# Nanobody variants against a (2Fe-2S) ferredoxin domain-containing protein

The target is a bacterial (2Fe-2S) ferredoxin domain-containing protein, and the binder is a nanobody.

Target sequence: MAPPLKAIGAEWQGAVLVCGKCTKKVGGGFGKKARTPLAKLLRKLLGLKKGRKAPLGIVETRCLGLCPKNAVAMIDARRPDQWLVVPKGADVAELAARIARVP

Starting nanobody, numbered sequentially from its first residue: QVQLQESGGGLVQPGGSLRLSCAASGSISNFNLMGWYRQVPGKERELVATININGDAYFADSARGRFTISRGNAKNTVYLQMNNLKPEDTAVYYCWSADLGPPPGETWGQGTQVTVSS

The two are predicted to dock like this:
């Protein structure tokens, strides 16, 4: 008998995937000094905590297969057919508002 | 269902100040984001400022340094203090609320006119 899978409950209603390789290439890329990773800044703007009790998970991934210059690729998994390319230094408040508007 | 009531718009001279208020009625979650957009006739609405339930505030470049946003103690009211107003700030200002839930939802106010004219 194979060992059983252990299931742990979570409250995520979706996920936002942020390319970690892109984040590294831009040196964080966001915030006042352009050094804050996009995933970290989005989590702060949306008031999200790490962990499974948040309504939305923000996950920094390995390469997503889209490697834009001076930008970070991301996917809102609630709309996985529309990938986003976020230029280094972009106004993340507008992006956070867009993410908050998609249920 | 959340409803928003805006107030505080009006006519002001360049260099003046206005304070906009927006009250949300109904339930808001710990993951509520509120803020203000503005719209000039013939142009798209643009984000001015946002504030989350924890009081973390962020501003569009056009507002940074001149505007502040705050959230009242009960969390259901936000204020936009606009200082050193310029004619290019003339627009209809819309309160906006988005909630990641539960339940998730988005609501817009009816808008309040701000006019900056000498």
């Amino acid at each position: 008998m194979a060992p059983p899978l252990k299931a742990i409950g979570a409250e995520w209603q979706g996920a936002v995937l942020v390319c970690g390789k892109c984040t590294k290439k831009v040196g964080g890329g966001f915030g006042k000094k352009a050094r804050t990773p996009l995933a970290k800044l989005l989590r702060k703007l949306l008031g999200l905590k790490k962990g499974r009790k948040a309504p939305l998970g923000i996950v920094e991934t390995r390469c997503l297969g889209l490697c834009p210059k001076n930008a970070v690729a991301m996917i809102d998994a609630r709309r996985p057919d529309q990938w986003l390319v976020v230029p280094k230094g972009a106004d993340v408040a507008e992006l956070a508002a867009r993410i908050a508007r998609v249920p | 269902q959340v409803q928003l009531q805006e107030s505080g718009g009006g006519l002001v001279q360049p260099g003046g100040s206005l304070r906009l208020s927006c009250a949300a009625s109904g339930s808001i979650s710990n993951f509520n984001l509120m803020g203000w957009y503005r719209q000039v006739p013939g142009k798209e609405r643009e984000l001015v400022a946002t504030i989350n339930i924890n009081g973390d505030a962020y501003f569009a470049d056009s507002a940074r340094g001149r505007f502040t946003i705050s959230r009242g103690n009960a969390k259901n009211t936000v204020y936009l203090q606009m200082n050193n107003l310029k004619p290019e700030d003339t627009a209809v200002y819309y309160c906006w609320s988005a909630d990641l839930g539960p339940p998730p939802g988005e609501t817009w106010g009816q808008g309040t006119q701000v006019t900056v004219s000498s």

Every structure and every binding effect described here was computed; nothing was measured.

## 1. Tyr58Arg and Leu100Pro

The starting design was the first incumbent. Its Tyr58, in CDR2, packed against the target's Leu41 and Leu45. Its Leu100, in CDR3, packed against the target's Leu48 and Pro55. This variant replaced the first with arginine and the second with proline.

The thing to know about Tyr58Arg with Leu100Pro is that the pair was predicted to weaken the interaction with the target, and by a large margin. The incumbent stayed. The model settled on no trustworthy pose, so the new contacts can't be read. One plausible factor is that arginine brought a charge to a spot where tyrosine had met two leucines.

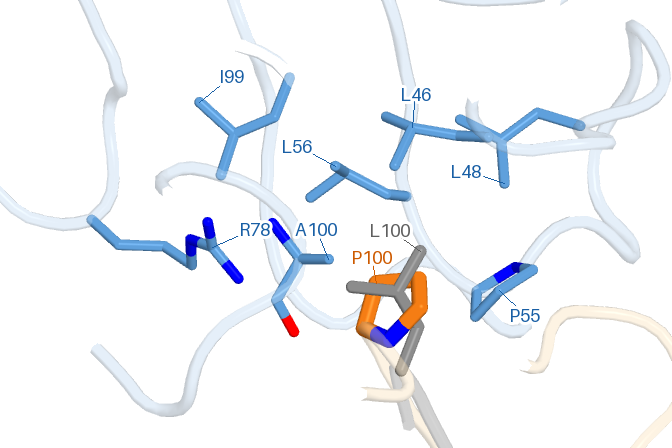
Leu100Pro near target residues Leu48, Pro55 and Ala100, with the old side chain in gray, the new one in orange and the target in blue. Dashes in these pictures mark polar contacts in a single prediction; the text goes by what most predictions agree on, which may be fewer bonds.

## 2. Ala98Val and Leu100Tyr

Both changes fell in CDR3. Ala98 packed against the target's Ala100, while the binder's Leu100 lay on the target's Leu48 and Pro55.

Ala98Val and Leu100Tyr together were predicted to strengthen binding to the target, a plain gain, and this variant became the incumbent. Val98 kept the contact with the target's Ala100. Tyr100 packed on the target's Leu46 and Ala100, and its side chain hydrogen-bonded to the backbone of Leu46. Elsewhere, the binder's Tyr37 gained a hydrogen bond to the target's Arg101. Tyrosine probably suited this place because it offers both an aromatic face and a polar hydroxyl, though the variant doesn't separate its effect from that of Val98.

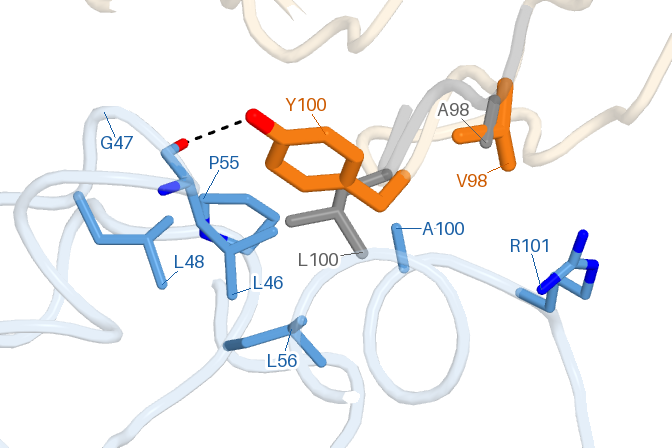
Leu100Tyr and Ala98Val beside target residues Leu46, Leu48, Pro55 and Ala100.

## 3. Leu33Val and Asp56Tyr

Leu33, in CDR1, made only light contact with a greasy patch of the target: Leu45, Leu46, Ala96, Ala97 and Ala100. Asp56, in CDR2, did more, packing on the target's Lys44 and forming a salt bridge with it.

Against the target, the Leu33Val and Asp56Tyr variant was predicted to perform far worse than the incumbent, which was kept. No reliable pose emerged, so the fate of each contact is unknown. The likelier culprit is the change at 56, since tyrosine has no negative charge to pair with Lys44.

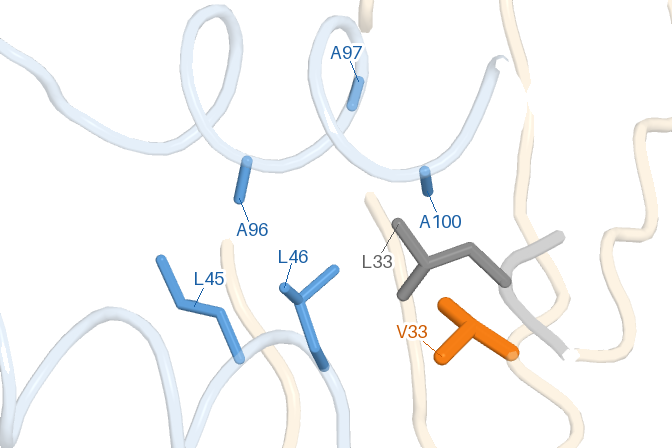
Leu33Val near target residues Leu45, Leu46, Ala96, Ala97 and Ala100.

## 4. Tyr58Phe and Glu106Tyr

In the incumbent, Tyr58 packed on the target's Leu41, Leu45, Val92 and Ala93. Glu106, in CDR3, packed on the target's Arg101 and formed a salt bridge with it.

Tyr58Phe and Glu106Tyr in the binder were expected to lower affinity for the target, again by a large margin, and the incumbent stood. Phe58 touched Lys44 and Leu45 but gave up the other neighbors. Tyr106 still packed on Arg101, without the salt bridge. The binder's Asp56 also lost its packing on Lys44, and Pro104 its packing on Val102. Losing the charge pair with Arg101 probably contributed, though the shift at 58 may have too.

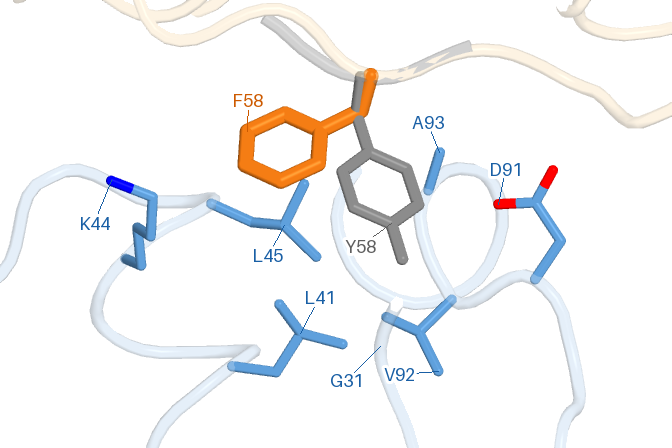
Tyr58Phe near target residues Leu41, Lys44, Leu45, Val92 and Ala93.

## 5. Tyr58Lys, Phe59Lys and Tyr100Lys

Three lysines went in at once. Tyr58 held the same four target residues as before. Its neighbor Phe59 only grazed the target's Asp91. Tyr100 packed on Leu46 and Ala100 and hydrogen-bonded to the backbone of Leu46.

The thing to know about this triple change is that it was predicted to weaken the interaction with the target greatly. The incumbent was retained. Lys58 kept Leu45 and Ala93, and Lys59 still only brushed Asp91. Lys100 packed on Pro55 and Ala100, and its side chain hydrogen-bonded to the backbone of Ala100, while its own backbone bonded to Gln13. It also lay close to Arg78, and the binder's Pro102 and Pro104 lost their contacts with Gln13 and Val102. Repulsion between Lys100 and Arg78 is a reasonable suspect.

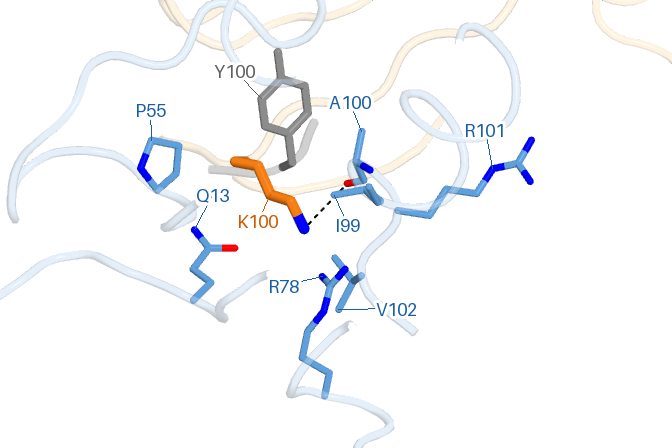
Tyr100Lys near target residues Gln13, Pro55, Arg78 and Ala100.

## 6. Tyr58His, Phe59Leu and Val98Leu

Tyr58 and Phe59 had the same surroundings as in the previous comparison, and Val98 packed on the target's Ala100.

Tyr58His, Phe59Leu and Val98Leu were together predicted to strengthen binding to the target. The gain was plain, and the variant became the new incumbent. His58 packed on Leu45 and Ala93 and hydrogen-bonded to Asp91. Leu59 touched Asp91 as lightly as phenylalanine had. Leu98 packed on Ala97 and Arg101 instead of Ala100. There were costs: the binder's Tyr37 lost its hydrogen bond to Arg101, Trp96 its packing on Arg101, and Pro102 its packing on Gln13. A polar histidine next to an acidic aspartate is a sensible source of the gain, but the three changes weren't separated.

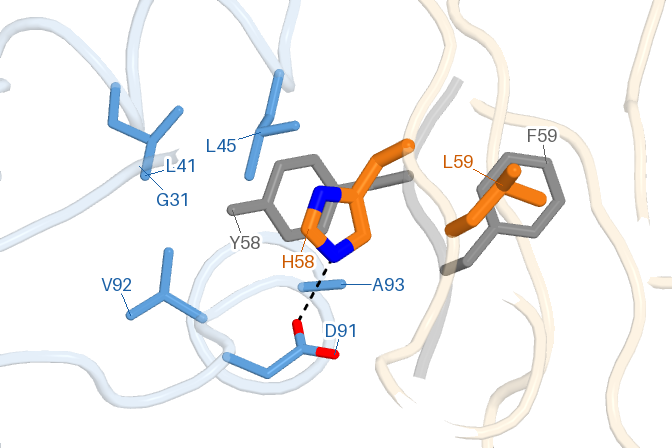
Tyr58His and Phe59Leu near target residues Leu41, Leu45, Asp91 and Ala93.

## 7. Asn52Ser, His58Tyr and Tyr100Trp

Asn52, in CDR2, used its side chain to hydrogen-bond to the backbone of the target's Lys44 and Leu45. His58 made the contacts just described. Tyr100 packed on Leu46, Pro55 and Ala100 and kept its hydrogen bond to the backbone of Leu46.

Against the target, this variant was predicted to perform far worse than the incumbent, which remained in place. The model gave no dependable pose. Serine is shorter than asparagine and may have failed to hold both backbone hydrogen bonds, but any of the three changes could be responsible.

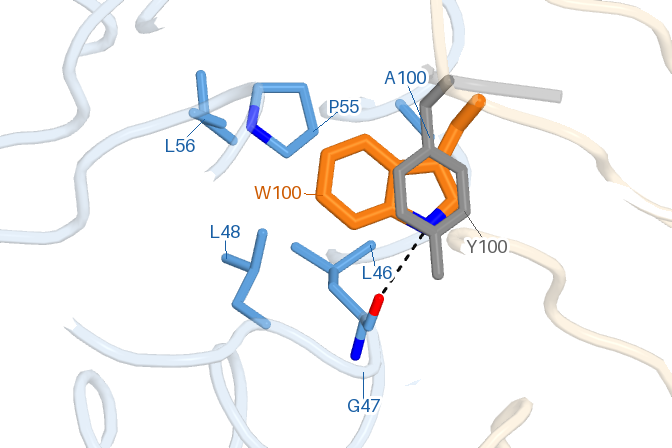
Tyr100Trp near target residues Leu46, Leu48, Pro55 and Ala100.

## 8. Tyr100Gly and Glu106Thr

Tyr100 still held Leu46, Pro55 and Ala100, and Glu106 still paired with Arg101. This variant shortened both side chains.

Tyr100Gly and Glu106Thr in the binder were expected to lower affinity for the target by a wide margin, and the incumbent carried on. Once more there was no pose to trust. The simplest inference is that too much was removed: glycine has no side chain with which to pack or hydrogen-bond, and threonine has no charge to offer Arg101.

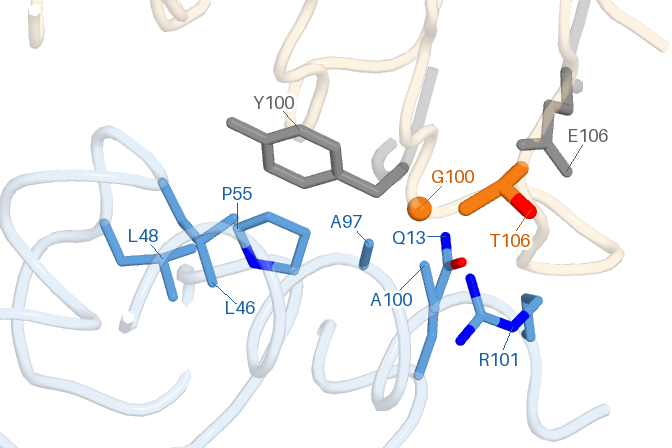
Tyr100Gly and Glu106Thr near target residues Leu46, Pro55, Ala100 and Arg101.

## 9. Leu98Val, Tyr100Leu and Pro104Arg

All three changes were in CDR3. Leu98 packed on the target's Ala97 and Arg101, Tyr100 kept its usual contacts, and Pro104 packed on Val102.

The thing to know about this combination is that it was predicted to weaken the interaction with the target severely. The incumbent was unchanged. Val98 packed on Ala100 and Arg101. Leu100 preserved the packing of Tyr100 but not its hydrogen bond. Arg104 left Val102 for Gln13 and came close to Arg78. The binder's Asn52 gained packing on Gly47 but lost its hydrogen bond to the backbone of Leu45. Placing a positive charge near Arg78 probably hurt, alongside the lost hydrogen bonds.

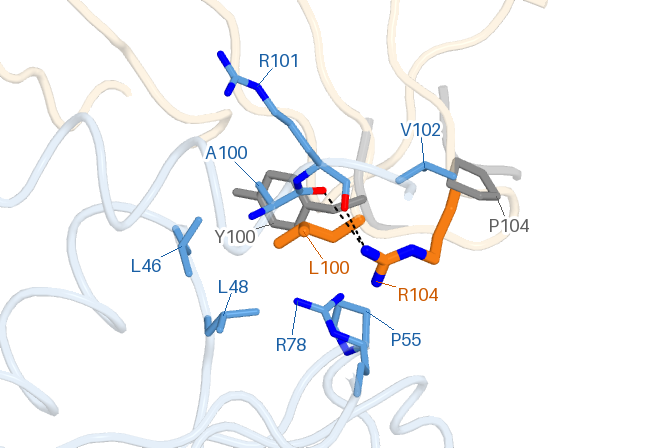
Tyr100Leu and Pro104Arg near target residues Leu46, Pro55, Arg78 and Val102.

## 10. Phe31Ile, Asp56Glu and Tyr100Leu

Phe31, in CDR1, packed on the target's Leu48 and Pro55. Asp56 held its salt bridge with Lys44, and Tyr100 its packing and hydrogen bond.

Phe31Ile, Asp56Glu and Tyr100Leu were predicted to weaken binding to the target by a large amount, so the incumbent stayed. The whole pose shifted. Ile31 found no steady contact, Glu56 only skimmed Lys44, and Leu100 packed on Pro55 and Ala100 alone. Asn32 gained a hydrogen bond to the backbone of Leu46, and Asn52 and Pro102 picked up packing on Gly47 and Gln13. Against that, Asn52 lost its hydrogen bond to the backbone of Leu45, His58 its bond to Asp91, and Leu98 its packing on Arg101. Isoleucine, smaller than phenylalanine and not aromatic, may have been a poor anchor, but the shift blurs individual blame.

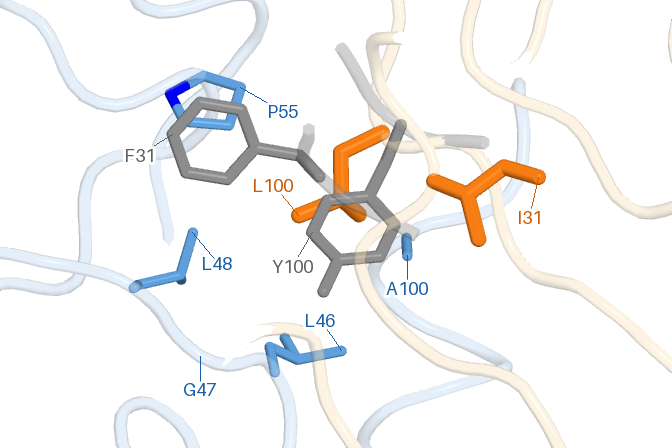
Tyr100Leu and Phe31Ile near target residues Leu46, Leu48, Pro55 and Ala100.

## 11. Leu33Ile, Leu98Gln and Tyr100Val

Leu33 lightly touched the target's Leu45 and Leu46. Leu98 and Tyr100 had the same partners as before.

Against the target, this variant was predicted to perform far worse than the incumbent, which was retained. Ile33 brushed only Leu45. Gln98 packed on Ala100 and Arg101. Val100 packed on Pro55 alone, and Asn52 again exchanged its hydrogen bond to the backbone of Leu45 for packing on Gly47. Valine is smaller than tyrosine and has no hydroxyl, which fits the thinner contact at 100.

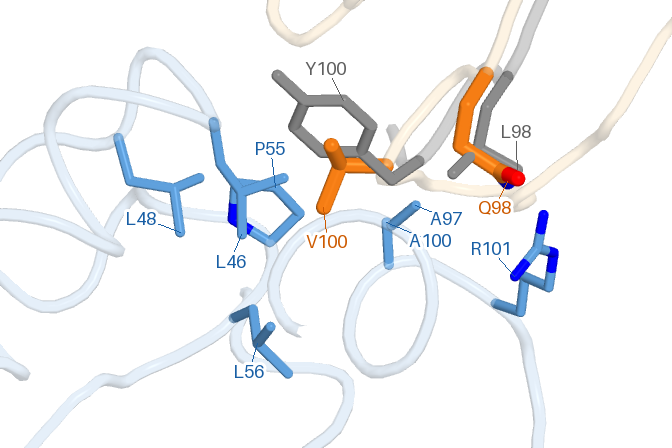
Tyr100Val and Leu98Gln near target residues Leu46, Pro55, Ala97, Ala100 and Arg101.

## 12. His58Tyr, Leu98Val and Tyr100Leu

His58 packed on Leu45 and Ala93 and bonded to Asp91. Leu98 lay on Ala97 and Arg101, and Tyr100 on Leu46, Pro55 and Ala100.

His58Tyr, Leu98Val and Tyr100Leu in the binder were expected to lower affinity for the target substantially. The incumbent held its place. Tyr58 packed on Leu45, Asp91 and Ala93 but made no hydrogen bond to Asp91. Val98 reached only Ala100. Leu100 packed on Leu48, Pro55 and Ala100, and Asn52 lost its bond to the backbone of Leu45. Much of the packing survived, so the lost hydrogen bonds are the more likely explanation.

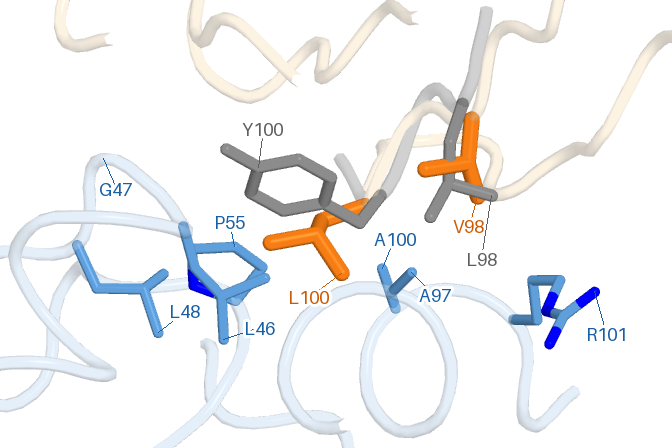
Tyr100Leu and Leu98Val near target residues Leu46, Leu48, Pro55, Ala97 and Ala100.

## 13. Asp56Leu and Pro104Leu

Asp56 packed on Lys44 and formed a salt bridge with it; Pro104 packed on Val102.

The thing to know about Asp56Leu with Pro104Leu is that the pair was predicted to weaken the interaction with the target by a large margin. The incumbent was kept. Leu56 still packed on Lys44, and Leu104 touched Gln13 as well as Val102. With packing maintained at both sites, the missing charge pair with Lys44 stands out as the probable cause.

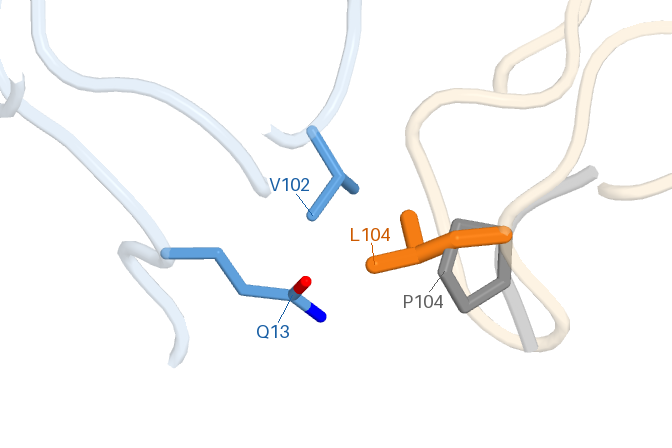
Pro104Leu near target residues Gln13 and Val102.

## 14. Phe31Met, Asn54Asp and Asp56Glu

Phe31 packed on Leu48 and Pro55. Asn54, in CDR2, only grazed Gly47, and Asp56 held Lys44.

Phe31Met, Asn54Asp and Asp56Glu were predicted to weaken binding to the target greatly, and the incumbent remained. Yet Asp54 gained a salt bridge with Lys49, and Glu56 kept both the packing and the salt bridge with Lys44. The only recorded loss was at 31, where methionine packed on Pro55 but no longer on Leu48. That seems too small to explain so large a drop.

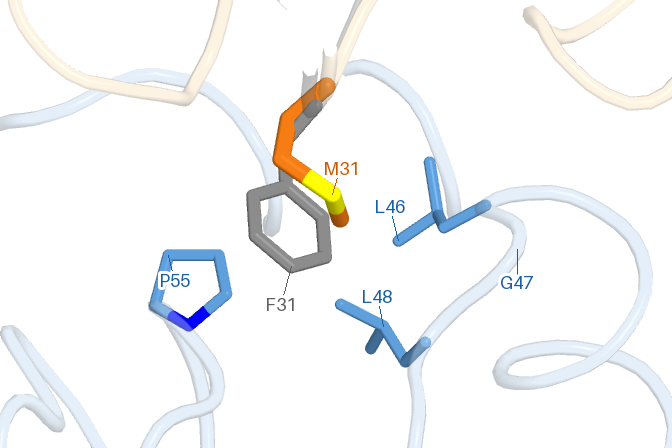
Phe31Met near target residues Leu46, Leu48 and Pro55.

## 15. His58Leu, Leu98Phe and Tyr100Phe

Each of these residues had the same contacts in the incumbent as before, including the hydrogen bonds from His58 to Asp91 and from Tyr100 to the backbone of Leu46.

Against the target, this variant was predicted to perform far worse than the incumbent, which stayed. Leu58 packed on Leu45, Val92 and Ala93. Phe98 moved to Ala100. Phe100 packed on Leu46, Leu48, Pro55 and Ala100. Asn52, Asp61 and Trp96 gained packing on Gly47, Asp91 and Ala100, while Phe31 lost Leu48 and Tyr37 lost its contacts with Glu94. Extra packing evidently didn't compensate, perhaps because neither Leu58 nor Phe100 could make the lost polar contacts.

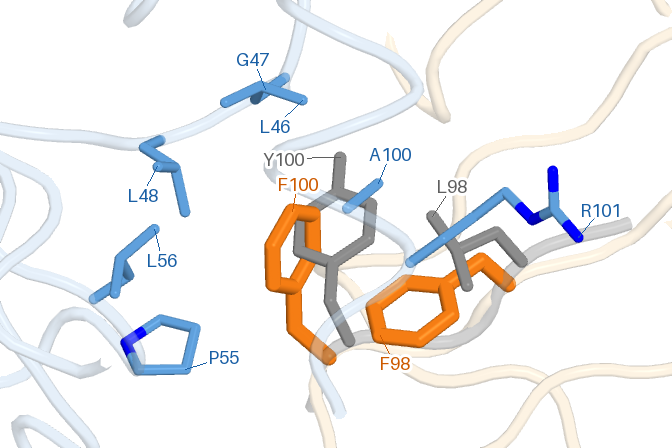
Tyr100Phe and Leu98Phe near target residues Leu46, Leu48, Pro55 and Ala100.

## 16. Asn52Phe and Tyr100Ser

Asn52 hydrogen-bonded to the backbone of Lys44 and Leu45, and Tyr100 combined packing with its bond to the backbone of Leu46.

Asn52Phe and Tyr100Ser in the binder were expected to lower affinity for the target by a large margin, leaving the incumbent as it was. The predicted pose was too uncertain to interpret. Phenylalanine can't replace asparagine's side-chain hydrogen bonds, which offers one likely reason.

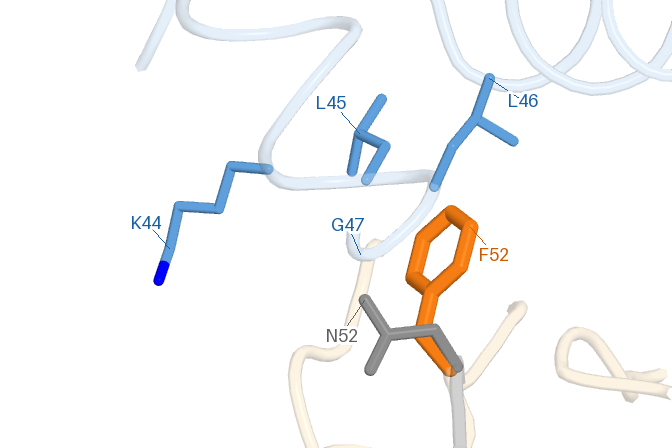
Asn52Phe, laid onto the earlier design's pose, near target residues Lys44, Leu45, Leu46 and Gly47.

## 17. His58Tyr, Leu59Phe and Pro104Arg

His58 bonded to Asp91 and packed on Leu45 and Ala93, Leu59 barely met Asp91, and Pro104 packed on Val102.

The thing to know about this variant is that it was predicted to weaken the interaction with the target, a plain loss rather than a large one. The incumbent was kept. Tyr58 packed only on Leu45, and Phe59 touched Asp91 as faintly as leucine had. Arg104 packed on Gln13 and Val102, and its side chain hydrogen-bonded to the backbone of Ala100. Leu33 also gained packing on Leu46. The lost hydrogen bond to Asp91 is the likeliest weakness.

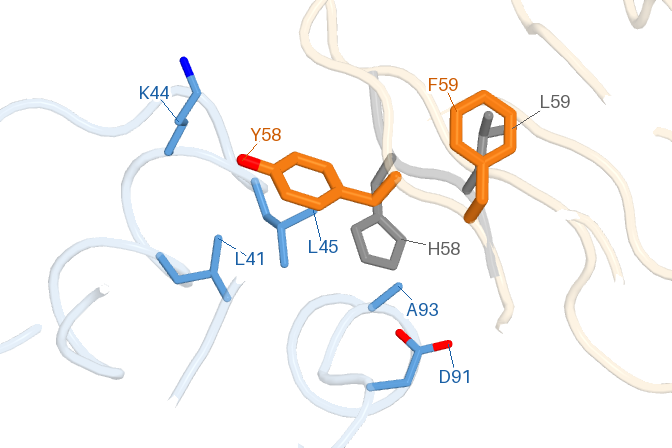
His58Tyr and Leu59Phe near target residues Leu45, Asp91 and Ala93.

## The best design

The best design was the variant from the sixth trial. It differs from the start by Tyr58His, Phe59Leu, Ala98Leu and Leu100Tyr, and was predicted to bind plainly better, with moderate confidence in its interface.

Best nanobody: QVQLQESGGGLVQPGGSLRLSCAASGSISNFNLMGWYRQVPGKERELVATININGDAHLADSARGRFTISRGNAKNTVYLQMNNLKPEDTAVYYCWSLDYGPPPGETWGQGTQVTVSS

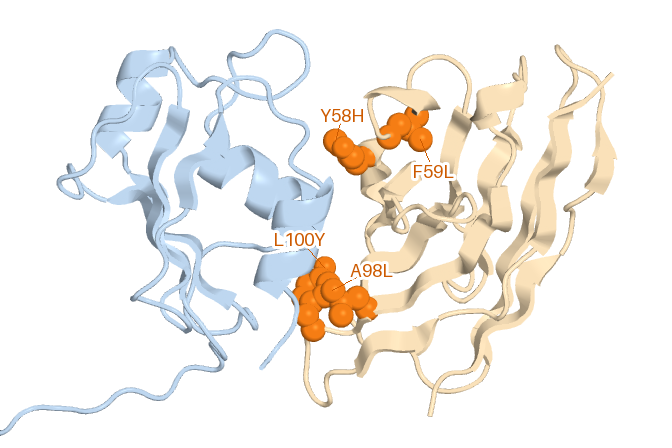
The whole final complex, with the target in pale blue, the binder in pale orange and the side chains that differ from the start as orange spheres.

## What this target wants from a binder

No change was tested alone, so these lessons are what the predictions favor, not proven rules.

Position 100 favors tyrosine, which packs near Leu46, Pro55 and Ala100 and hydrogen-bonds to the backbone of Leu46. Every replacement came in a losing variant, including phenylalanine, which kept the packing. Position 58 favors histidine, which can pack on Leu45 and bond to Asp91; each return to tyrosine accompanied a loss.

The charged ends of the interface call for acids. Asp56 faces Lys44 and Glu106 faces Arg101, and variants that neutralized either one fared far worse. Glutamate at 56 is less clear, since it kept the salt bridge in one losing variant. Asn52 is best left alone for its hydrogen bonds to the backbone of Lys44 and Leu45.

Phe31 belongs against Leu48 and Pro55, and Leu98 against Ala97 and Arg101, though the evidence for both is tangled with other changes. Pro104 is a modest contact on Val102 that no tested replacement improved. Position 59 hardly touches the target and teaches little.

Above all, avoid adding positive charge near Arg78, and avoid trading a hydrogen bond or salt bridge for grease alone.